# A nanobody against a Dabb family protein, mutation by mutation

The target, a Dabb family protein from Kiritimatiellota, or possibly one domain of it: MIKHIVIWTMKEEATLEQKTEMKNRLEALDGKVSELRKIEVGIDDDSGTISLTSEFDSIDDLNAYQEHPDHQAVVGLVRTLVCSRIACDYTA

The starting binder, a 114-residue nanobody: QVQLVESGGGLVQAGGSLRLSCAASGSILSKNDVGWYRQAPGKQRELVAAITSGGGTNYADSVKGRFTLSRDNAKNTVYLQMNSLKPEDTAVYYCNVQLRGDYWGQGTQVTVSS

Backbone model:
């Protein structure tokens, strides 16, 4: 099992409505991307960050998720709202 | 390993044009959302334009109508056409792809003199 963890630092001007849209669009990938086993997105307004926790059966499935058209459309939205991104992938 | 290479930067007079290229091996640029960013001295890196795998584009307000993204899938290359350049467009320009990691090129310098 592969865990894919992402933390984004959000732009100062990103509103709660925009952050909530980002969360909802990421979580809506569940059921649309067959390789995606689990996904959860959390908003931490105190630190100005958003986190994603997700699971895959293999690295190949993670790579397929990354390139999936529905995911790449969400990446387009994410680019407009964030300052930086850190990712951690590990075997559990 | 993903390697991105920007090219096409240089010195140009205000009102001039440049075309930047972002090249990569394989099909990385044809399958993924690609972003162009710029960083001026003493400033934070900012998103300039992005193109999705399906061809949809997004531009920063400061460049709308002057910059145009396009993709050549046969060459695995993304182009940023920059017209009507202004001194404030002076920066190092980077292309970016977000996969498991966040992949950047080394950047190409654009200098617009008045």
């Amino acid at each position: 099992m592969i865990k894919h963890i992402v933390i984004w630092t959000m732009k100062e001007e990103a509103t709660l409505e925009q952050k909530t849209e980002m969360k909802n669009r990421l979580e809506a990938l569940d059921g649309k991307v067959s390789e995606l086993r689990k996904i959860e997105v959390g908003i931490d307004d105190d630190s100005g960050t958003i986190s994603l926790t997700s699971e895959f059966d293999s690295i190949d499935d993670l790579n397929a998720y990354q390139e999936h058209p529905d995911h790449q459309a969400v990446v387009g939205l994410v680019r407009t709202l964030v300052c930086s991104r850190i990712a951690c992938d590990y075997t559990a | 390993q993903v390697q991105l290479v920007e090219s096409g930067g240089g010195l140009v007079q205000a009102g001039g044009s440049l075309r930047l290229s972002c090249a990569a091996s394989g099909s990385i640029l044809s399958k993924n959302d690609v972003g162009w960013y710029r960083q001026a001295p003493g400033k934070q890196r900012e998103l300039v334009a992005a193109i999705t795998s399906g061809g949809g584009t997004n531009y920063a307000d400061s460049v709308k109508g002057r910059f145009t993204l396009s993709r050549d899938n046969a060459k695995n290359t993304v182009y940023l056409q920059m017209n009507s350049l202004k001194p404030e467009d002076t920066a190092v320009y980077y292309c970016n792809v977000q996969l498991r990691g966040d992949y950047w090129g080394q950047g190409t310098q654009v200098t617009v003199s008045s």

The site lay where helices meet strands. The target's helices presented L62, Q66, E67, P69, Q72, V75, G76 and R79, and its strands presented R85, A87 and D89. I will number both chains sequentially, with no antibody numbering scheme.

At the start, the nanobody's CDR1 loop lay against the helical part, CDR3 reached across to the strands, and framework residues Y37 and L47 touched the target's R79. Each round mutated the best design so far, which I will call the parent. Every structure and binding effect here was computed, and none was measured.

## Round 1: K to R at position 31, D to Y at position 33, G to E at position 54

In CDR1, K31 formed a salt bridge with the target's E67, while D33 formed one with R79 and also touched Q72 and V75. G54, in CDR2, had no steady contact. With all three mutations, predicted binding was stronger, and this became the parent.

R31 kept its bridge and added a backbone hydrogen bond to the target's Q72. Y33 gave up its bridge but spread across Q72, V75, G76 and R79, and E54 rested on P69. The binder's S53 gained hydrogen bonds to Q72, while the framework let go of R79. Broader coverage of the helix probably helped, though this round could not divide the credit.

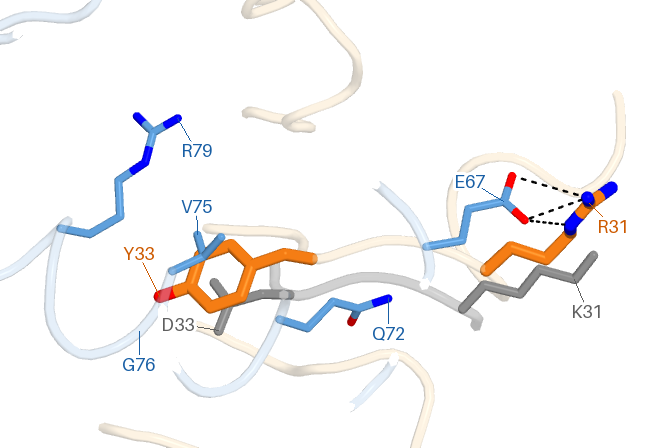
D to Y at position 33 and K to R at position 31 near target E67, Q72, V75, G76 and R79, with old side chains gray, new ones orange and target residues blue. Throughout, dashed lines are the polar contacts of just the one model drawn; the text counts only contacts that most of the models share.

## Round 2: N to Y at position 32

N32, in CDR1, only grazed the target's E67 and Q72. The tyrosine variant scored far below the parent. It had no reliable pose, so I can only suggest that the large ring disturbed the loop between two contacting residues.

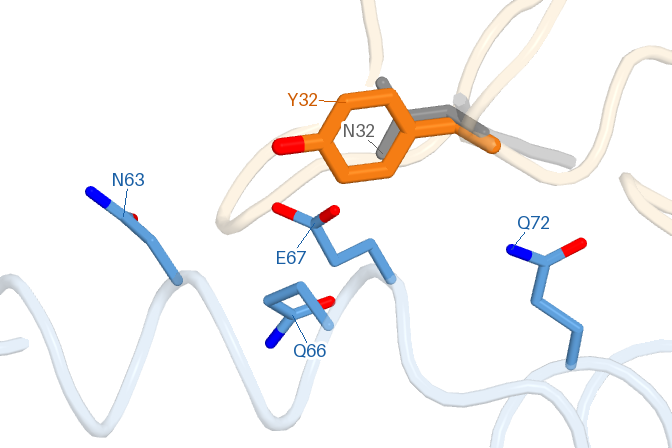
N to Y at position 32, near target Q66, E67 and Q72.

## Round 3: N to H at position 32

The same lightly engaged asparagine became histidine. Predicted binding was essentially unchanged, and the parent stayed. H32 settled against the target's Q66 and E67, so a smaller ring could apparently fit, but extra contact brought no clear benefit.

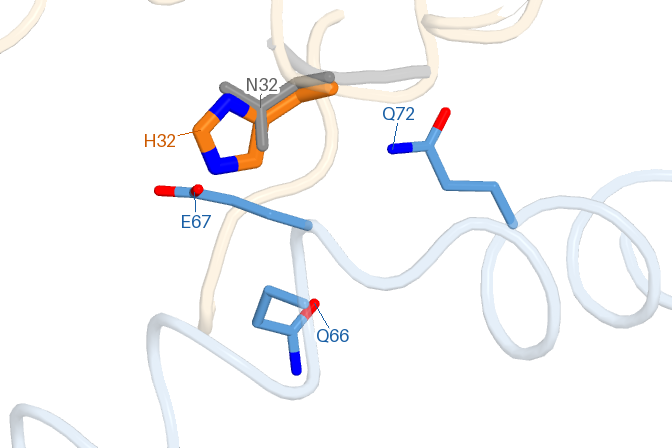
N to H at position 32, beside target Q66, E67 and Q72.

## Round 4: R to Y at position 100

In CDR3, R100 lay against the target's I59 and L62, made a backbone hydrogen bond to R85 and paired with D89. Tyrosine left predicted binding far weaker. No dependable pose emerged; a rigid ring may have suited this spot poorly, and it could not pair with D89's charge.

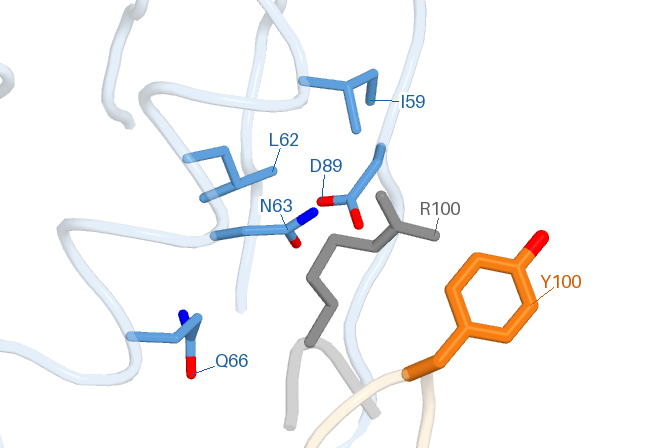
R to Y at position 100, overlaid on the parent's pose near target I59, L62 and D89.

## Round 5: Y to T at position 33, D to Y at position 102

Y33 covered the target's helix from Q72 to R79, and D102, in CDR3, formed a salt bridge with R79. Together, the mutations scored far below the parent. The variant could not be placed with confidence, and either loss might have been responsible.

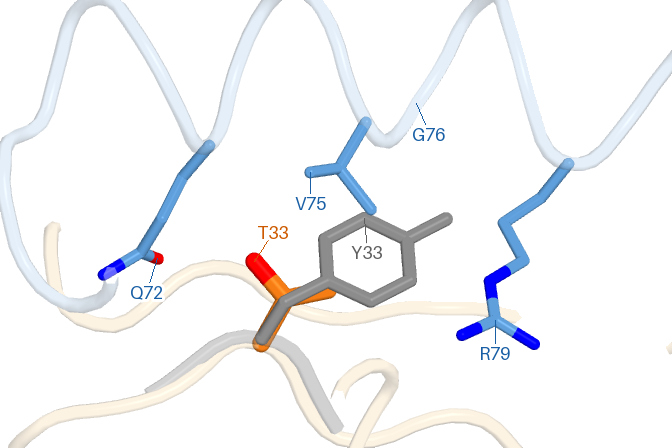
Y to T at position 33, overlaid on the parent's pose near target Q72, V75, G76 and R79.

## Round 6: D to H at position 102

This time only D102, the partner of the target's R79, changed. Predicted binding was much weaker. With no trustworthy pose to inspect, my inference is that the negative charge mattered beside the target's arginines.

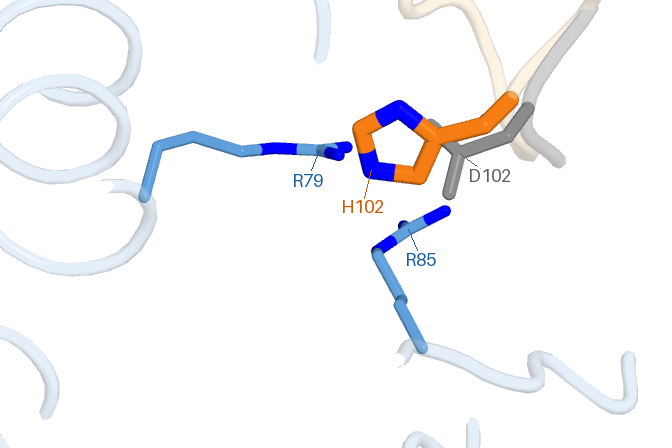
D to H at position 102, overlaid on the parent's pose near target R79 and R85.

## Round 7: Y to S at position 33

Serine replaced the ring that covered the target's Q72, V75, G76 and R79. It scored below the parent. S33 hydrogen-bonded to Q72 and R79 but packed only against V75. The framework returned to R79, and the binder's R31 and S53 lost their backbone bonds to Q72, suggesting that tyrosine helped set how the whole nanobody sat.

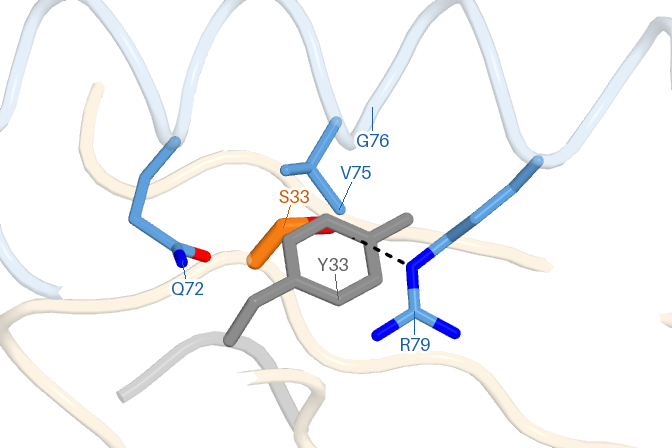
Y to S at position 33, facing target Q72, V75, G76 and R79.

## Round 8: Y to H at position 33

Here the tyrosine on the target's helix gave way to another aromatic residue. Predicted binding became far weaker, and the pose was uncertain. A ring alone was apparently not enough, though no contacts explained why histidine fared worse than serine.

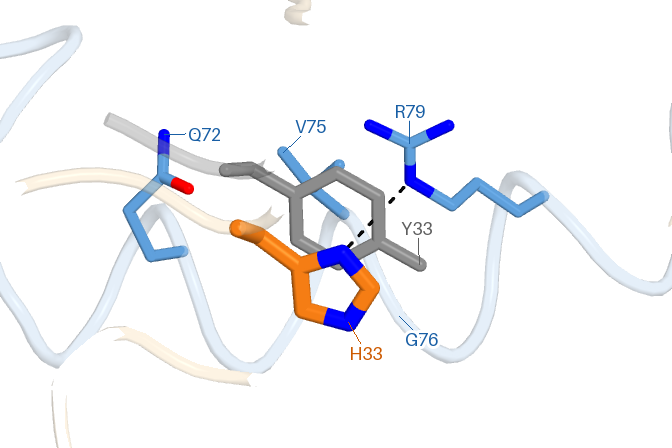
Y to H at position 33, near target Q72, V75, G76 and R79.

## Round 9: N to Y at position 32, E to L at position 54, Q to E at position 98

N32 brushed the target's E67 and Q72, and E54 rested on P69. Q98, in CDR3, lay against V75 and R85 and hydrogen-bonded to R79. The combination scored far below the parent and yielded no reliable pose. Tyrosine at position 32 had done that alone, so we learned little about the other two mutations.

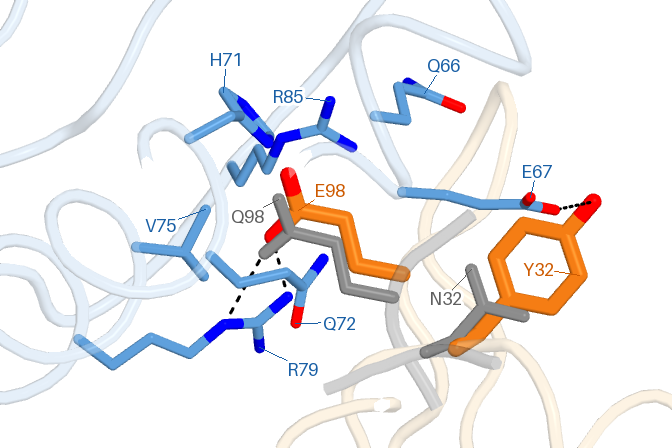
Q to E at position 98 and N to Y at position 32, near target Q66, E67, Q72, V75, R79 and R85.

## Round 10: S to Q at position 53, R to L at position 100, D to T at position 102

S53, in CDR2, hydrogen-bonded to the target's Q72, while R100 and D102 formed salt bridges with D89 and R79. Predicted binding fell far short of the parent's, with no convincing pose. Losing the acid at position 102 was a plausible cause, but the effects could not be separated.

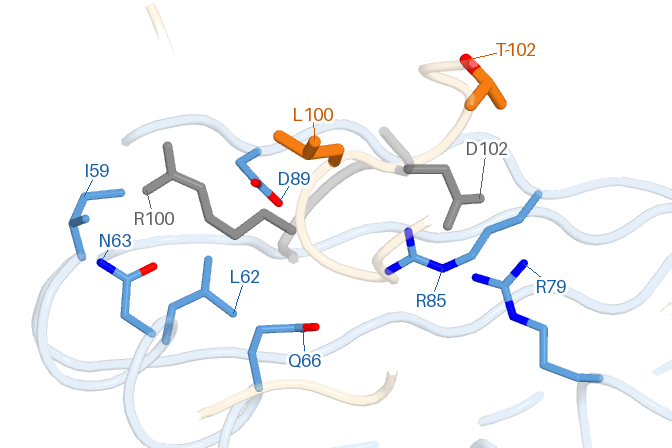
R to L at position 100 and D to T at position 102, overlaid on the parent's pose near target L62, R79, R85 and D89.

## Round 11: Y to D at position 33

Y33, spread over the target's helix, reverted to the starting aspartate. Predicted binding was weaker. The salt bridge to R79 returned, but G76 was uncovered and the surrounding contacts shifted as they had with serine. This isolated one piece of round 1: in this parent, tyrosine's coverage seemed worth more than a charge pair.

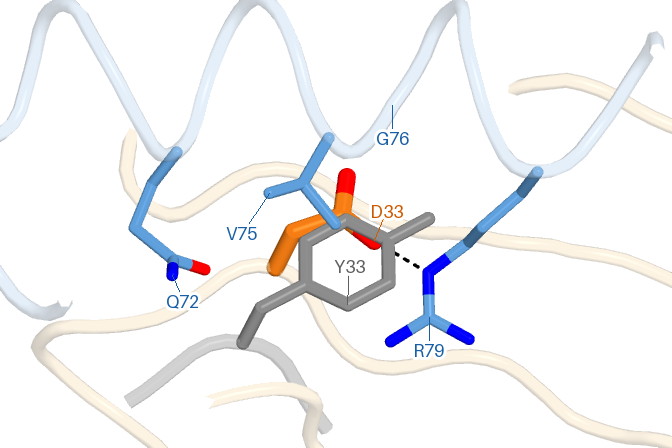
Y to D at position 33, facing target Q72, V75, G76 and R79.

## Round 12: N to D at position 32

Aspartate kept the shape of N32, which skimmed the target's E67 and Q72, but added a charge. The variant scored far below the parent. Its pose was unresolved, though repulsion from E67 would be a reasonable explanation.

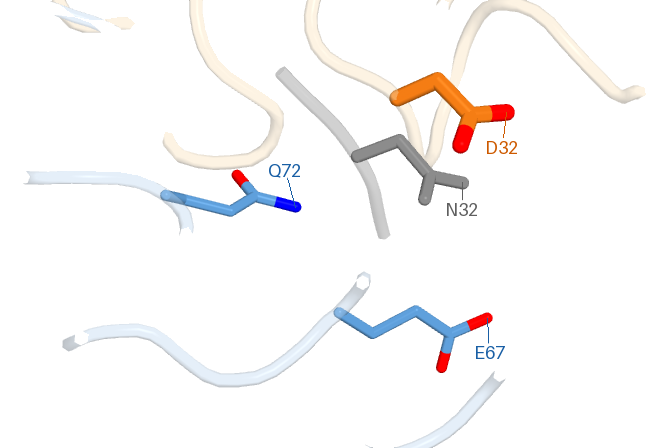
N to D at position 32, near target E67 and Q72.

## Round 13: Y to T at position 33

Threonine now replaced the helix-covering tyrosine with no accompanying mutation. Predicted binding was far weaker, again without a dependable pose. This mutation could therefore have accounted for round 5 by itself. Lost coverage probably contributed, although that did not explain the gap between threonine and serine.

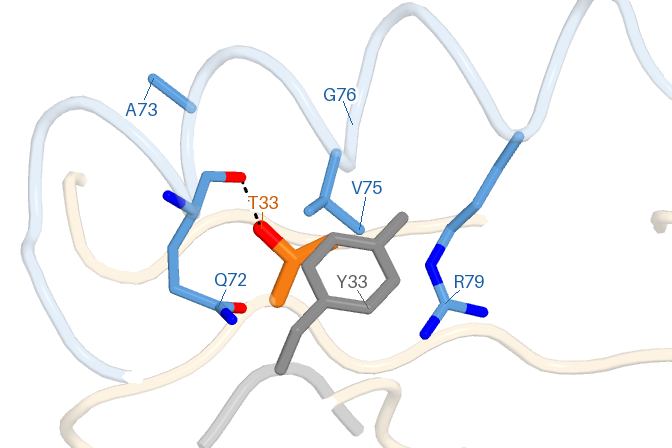
Y to T at position 33, near target Q72, V75, G76 and R79.

## Round 14: Q to E at position 98

Q98 touched the target's V75 and R85 and hydrogen-bonded to R79. On its own, glutamate scored above the parent and was carried forward.

E98 kept the packing, formed salt bridges with both R79 and R85, and hydrogen-bonded to Q66. Next door, the binder's L99 gained backbone bonds to Q66 and R85, and R100 bonded to N63. An acid of the same shape probably suited the space between two arginines, a benefit hidden in round 9.

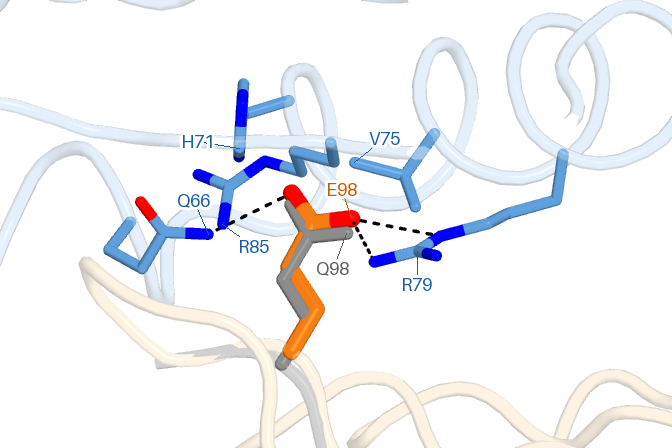
Q to E at position 98, among target Q66, V75, R79 and R85.

## Round 15: R to K at position 31, N to P at position 32, E to D at position 98

R31 held the target's E67 and Q72, N32 made only glancing contacts, and E98 bridged R79 and R85. This variant scored far below the parent and had no reliable pose. The charges were preserved, so shorter reach or a loop distorted by proline may have been responsible.

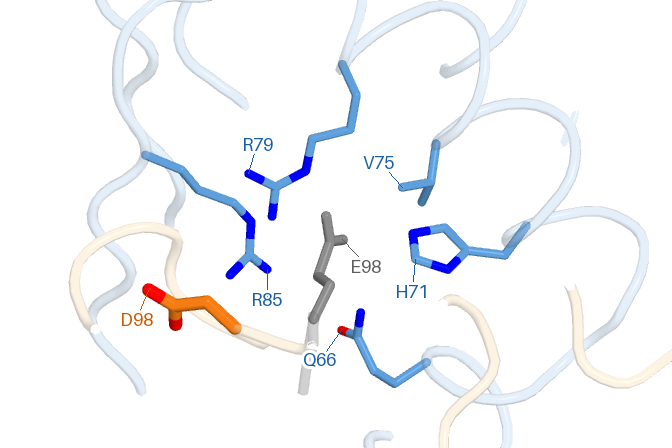
E to D at position 98, overlaid on the parent's pose near target Q66, V75, R79 and R85.

## Round 16: G to R at position 101

G101, in CDR3, made a backbone hydrogen bond to the target's R85. With arginine, predicted binding was stronger, giving us a new parent. Yet R101 only brushed R85 and A87, and the binder's R100 lost its bond to N63. The contacts did not explain the gain.

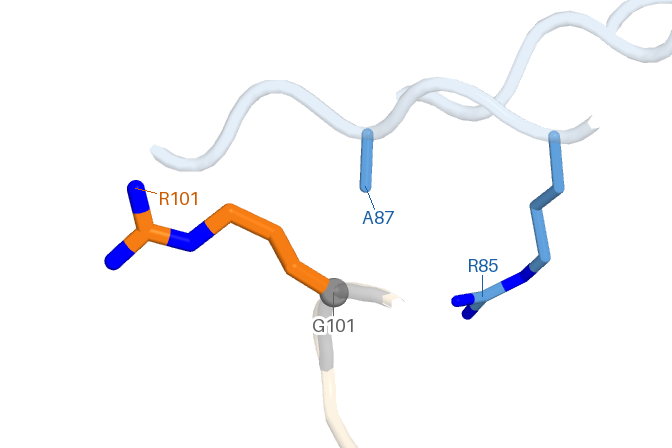
G to R at position 101, near target R85 and A87.

## Round 17: N to Y at position 32

N32 still only grazed the target's E67 and Q72 when tyrosine was tried in this newer parent. It scored far below, with no credible pose. The changes in CDR3 had evidently not made this ring acceptable in CDR1.

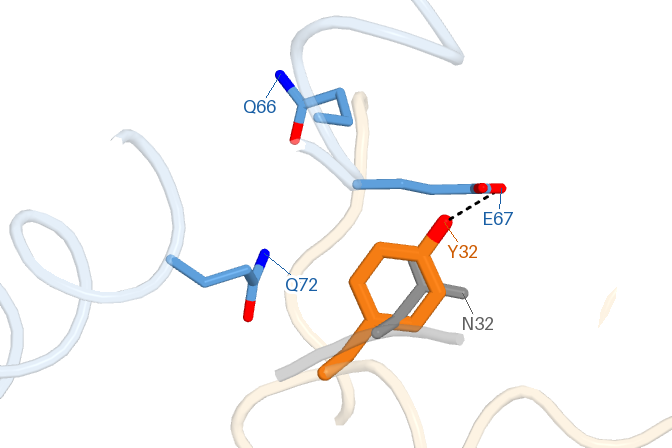
N to Y at position 32, beside target Q66, E67 and Q72.

## Round 18: L to P at position 99

L99 made backbone hydrogen bonds to the target's Q66 and R85. Proline made predicted binding much weaker. The Q66 bond survived but the R85 bond went, and the binder's E98 lost contact with Q66 and V75. Proline lacks a backbone NH and restricts the chain, which probably disrupted this stretch of CDR3.

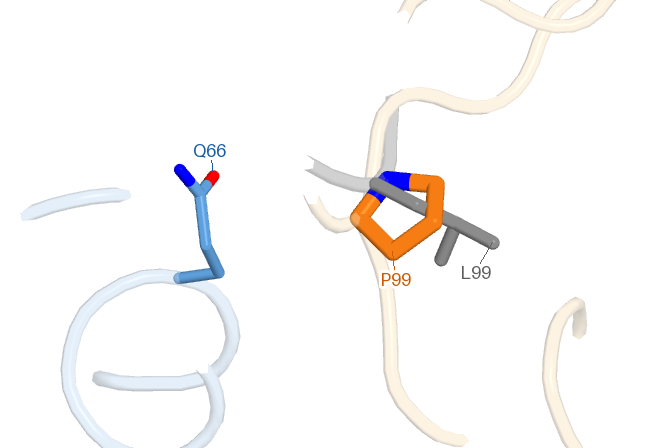
L to P at position 99, beside target Q66.

## Round 19: G to S at position 56, R to S at position 100

G56, in CDR2, had no steady contact. R100 touched the target's I59, L62 and R85 and paired with D89. The double mutant scored above the parent and was kept.

S56 also made no steady contact. S100 retained the L62 packing and the backbone bond to R85, and hydrogen-bonded to D89, while the binder's R101 now supplied the salt bridge to D89. Y33 lost its backbone bond to Q72. The handover at D89 may explain why R100 could be spared, but neither mutation was tested alone.

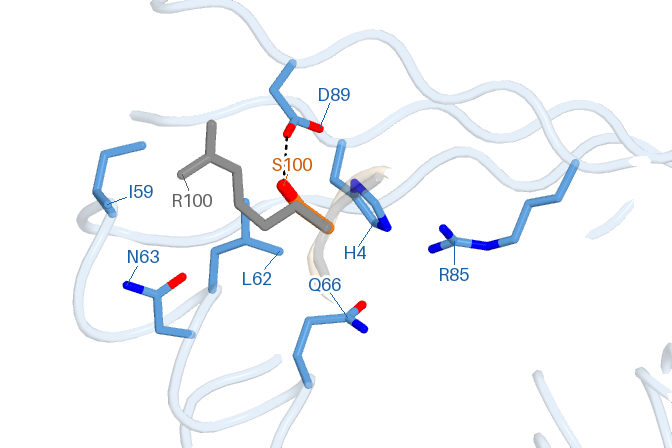
R to S at position 100, near target L62, R85 and D89.

## What this target wants from a binder

The best design came from round 19, and its predicted binding was far stronger than the starting nanobody's, with a confidently modelled interface. It carried R31, Y33, E54, S56, E98, S100 and R101.

Its sequence: QVQLVESGGGLVQAGGSLRLSCAASGSILSRNYVGWYRQAPGKQRELVAAITSEGSTNYADSVKGRFTLSRDNAKNTVYLQMNSLKPEDTAVYYCNVELSRDYWGQGTQVTVSS

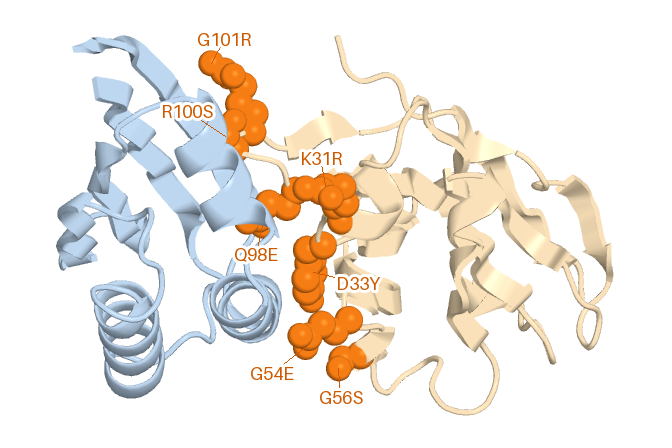
The whole final complex, with the target pale blue, the binder pale orange and side chains that differ from the start as orange spheres.

On the helical side, the predictions favored tyrosine at binder position 33, covering the target's Q72, V75 and G76; serine, aspartate, histidine and threonine all scored below it. Around it, R31 paired with the target's E67, T52 and S53 held Q72, and E54 rested on P69, though these were never tested singly.

In CDR3, they favored acids at positions 98 and 102, facing the target's R79 and R85, and a backbone at position 99 free to bond with Q66 and R85. Toward D89, they favored arginine at position 101, with a small polar residue fitting beside it at position 100.

They argued against proline at position 99, tyrosine at position 100 and giving up the acid at position 102. At position 32 they accepted asparagine or histidine but disfavored tyrosine and aspartate, so even a residue that hardly touched the target was not free to change.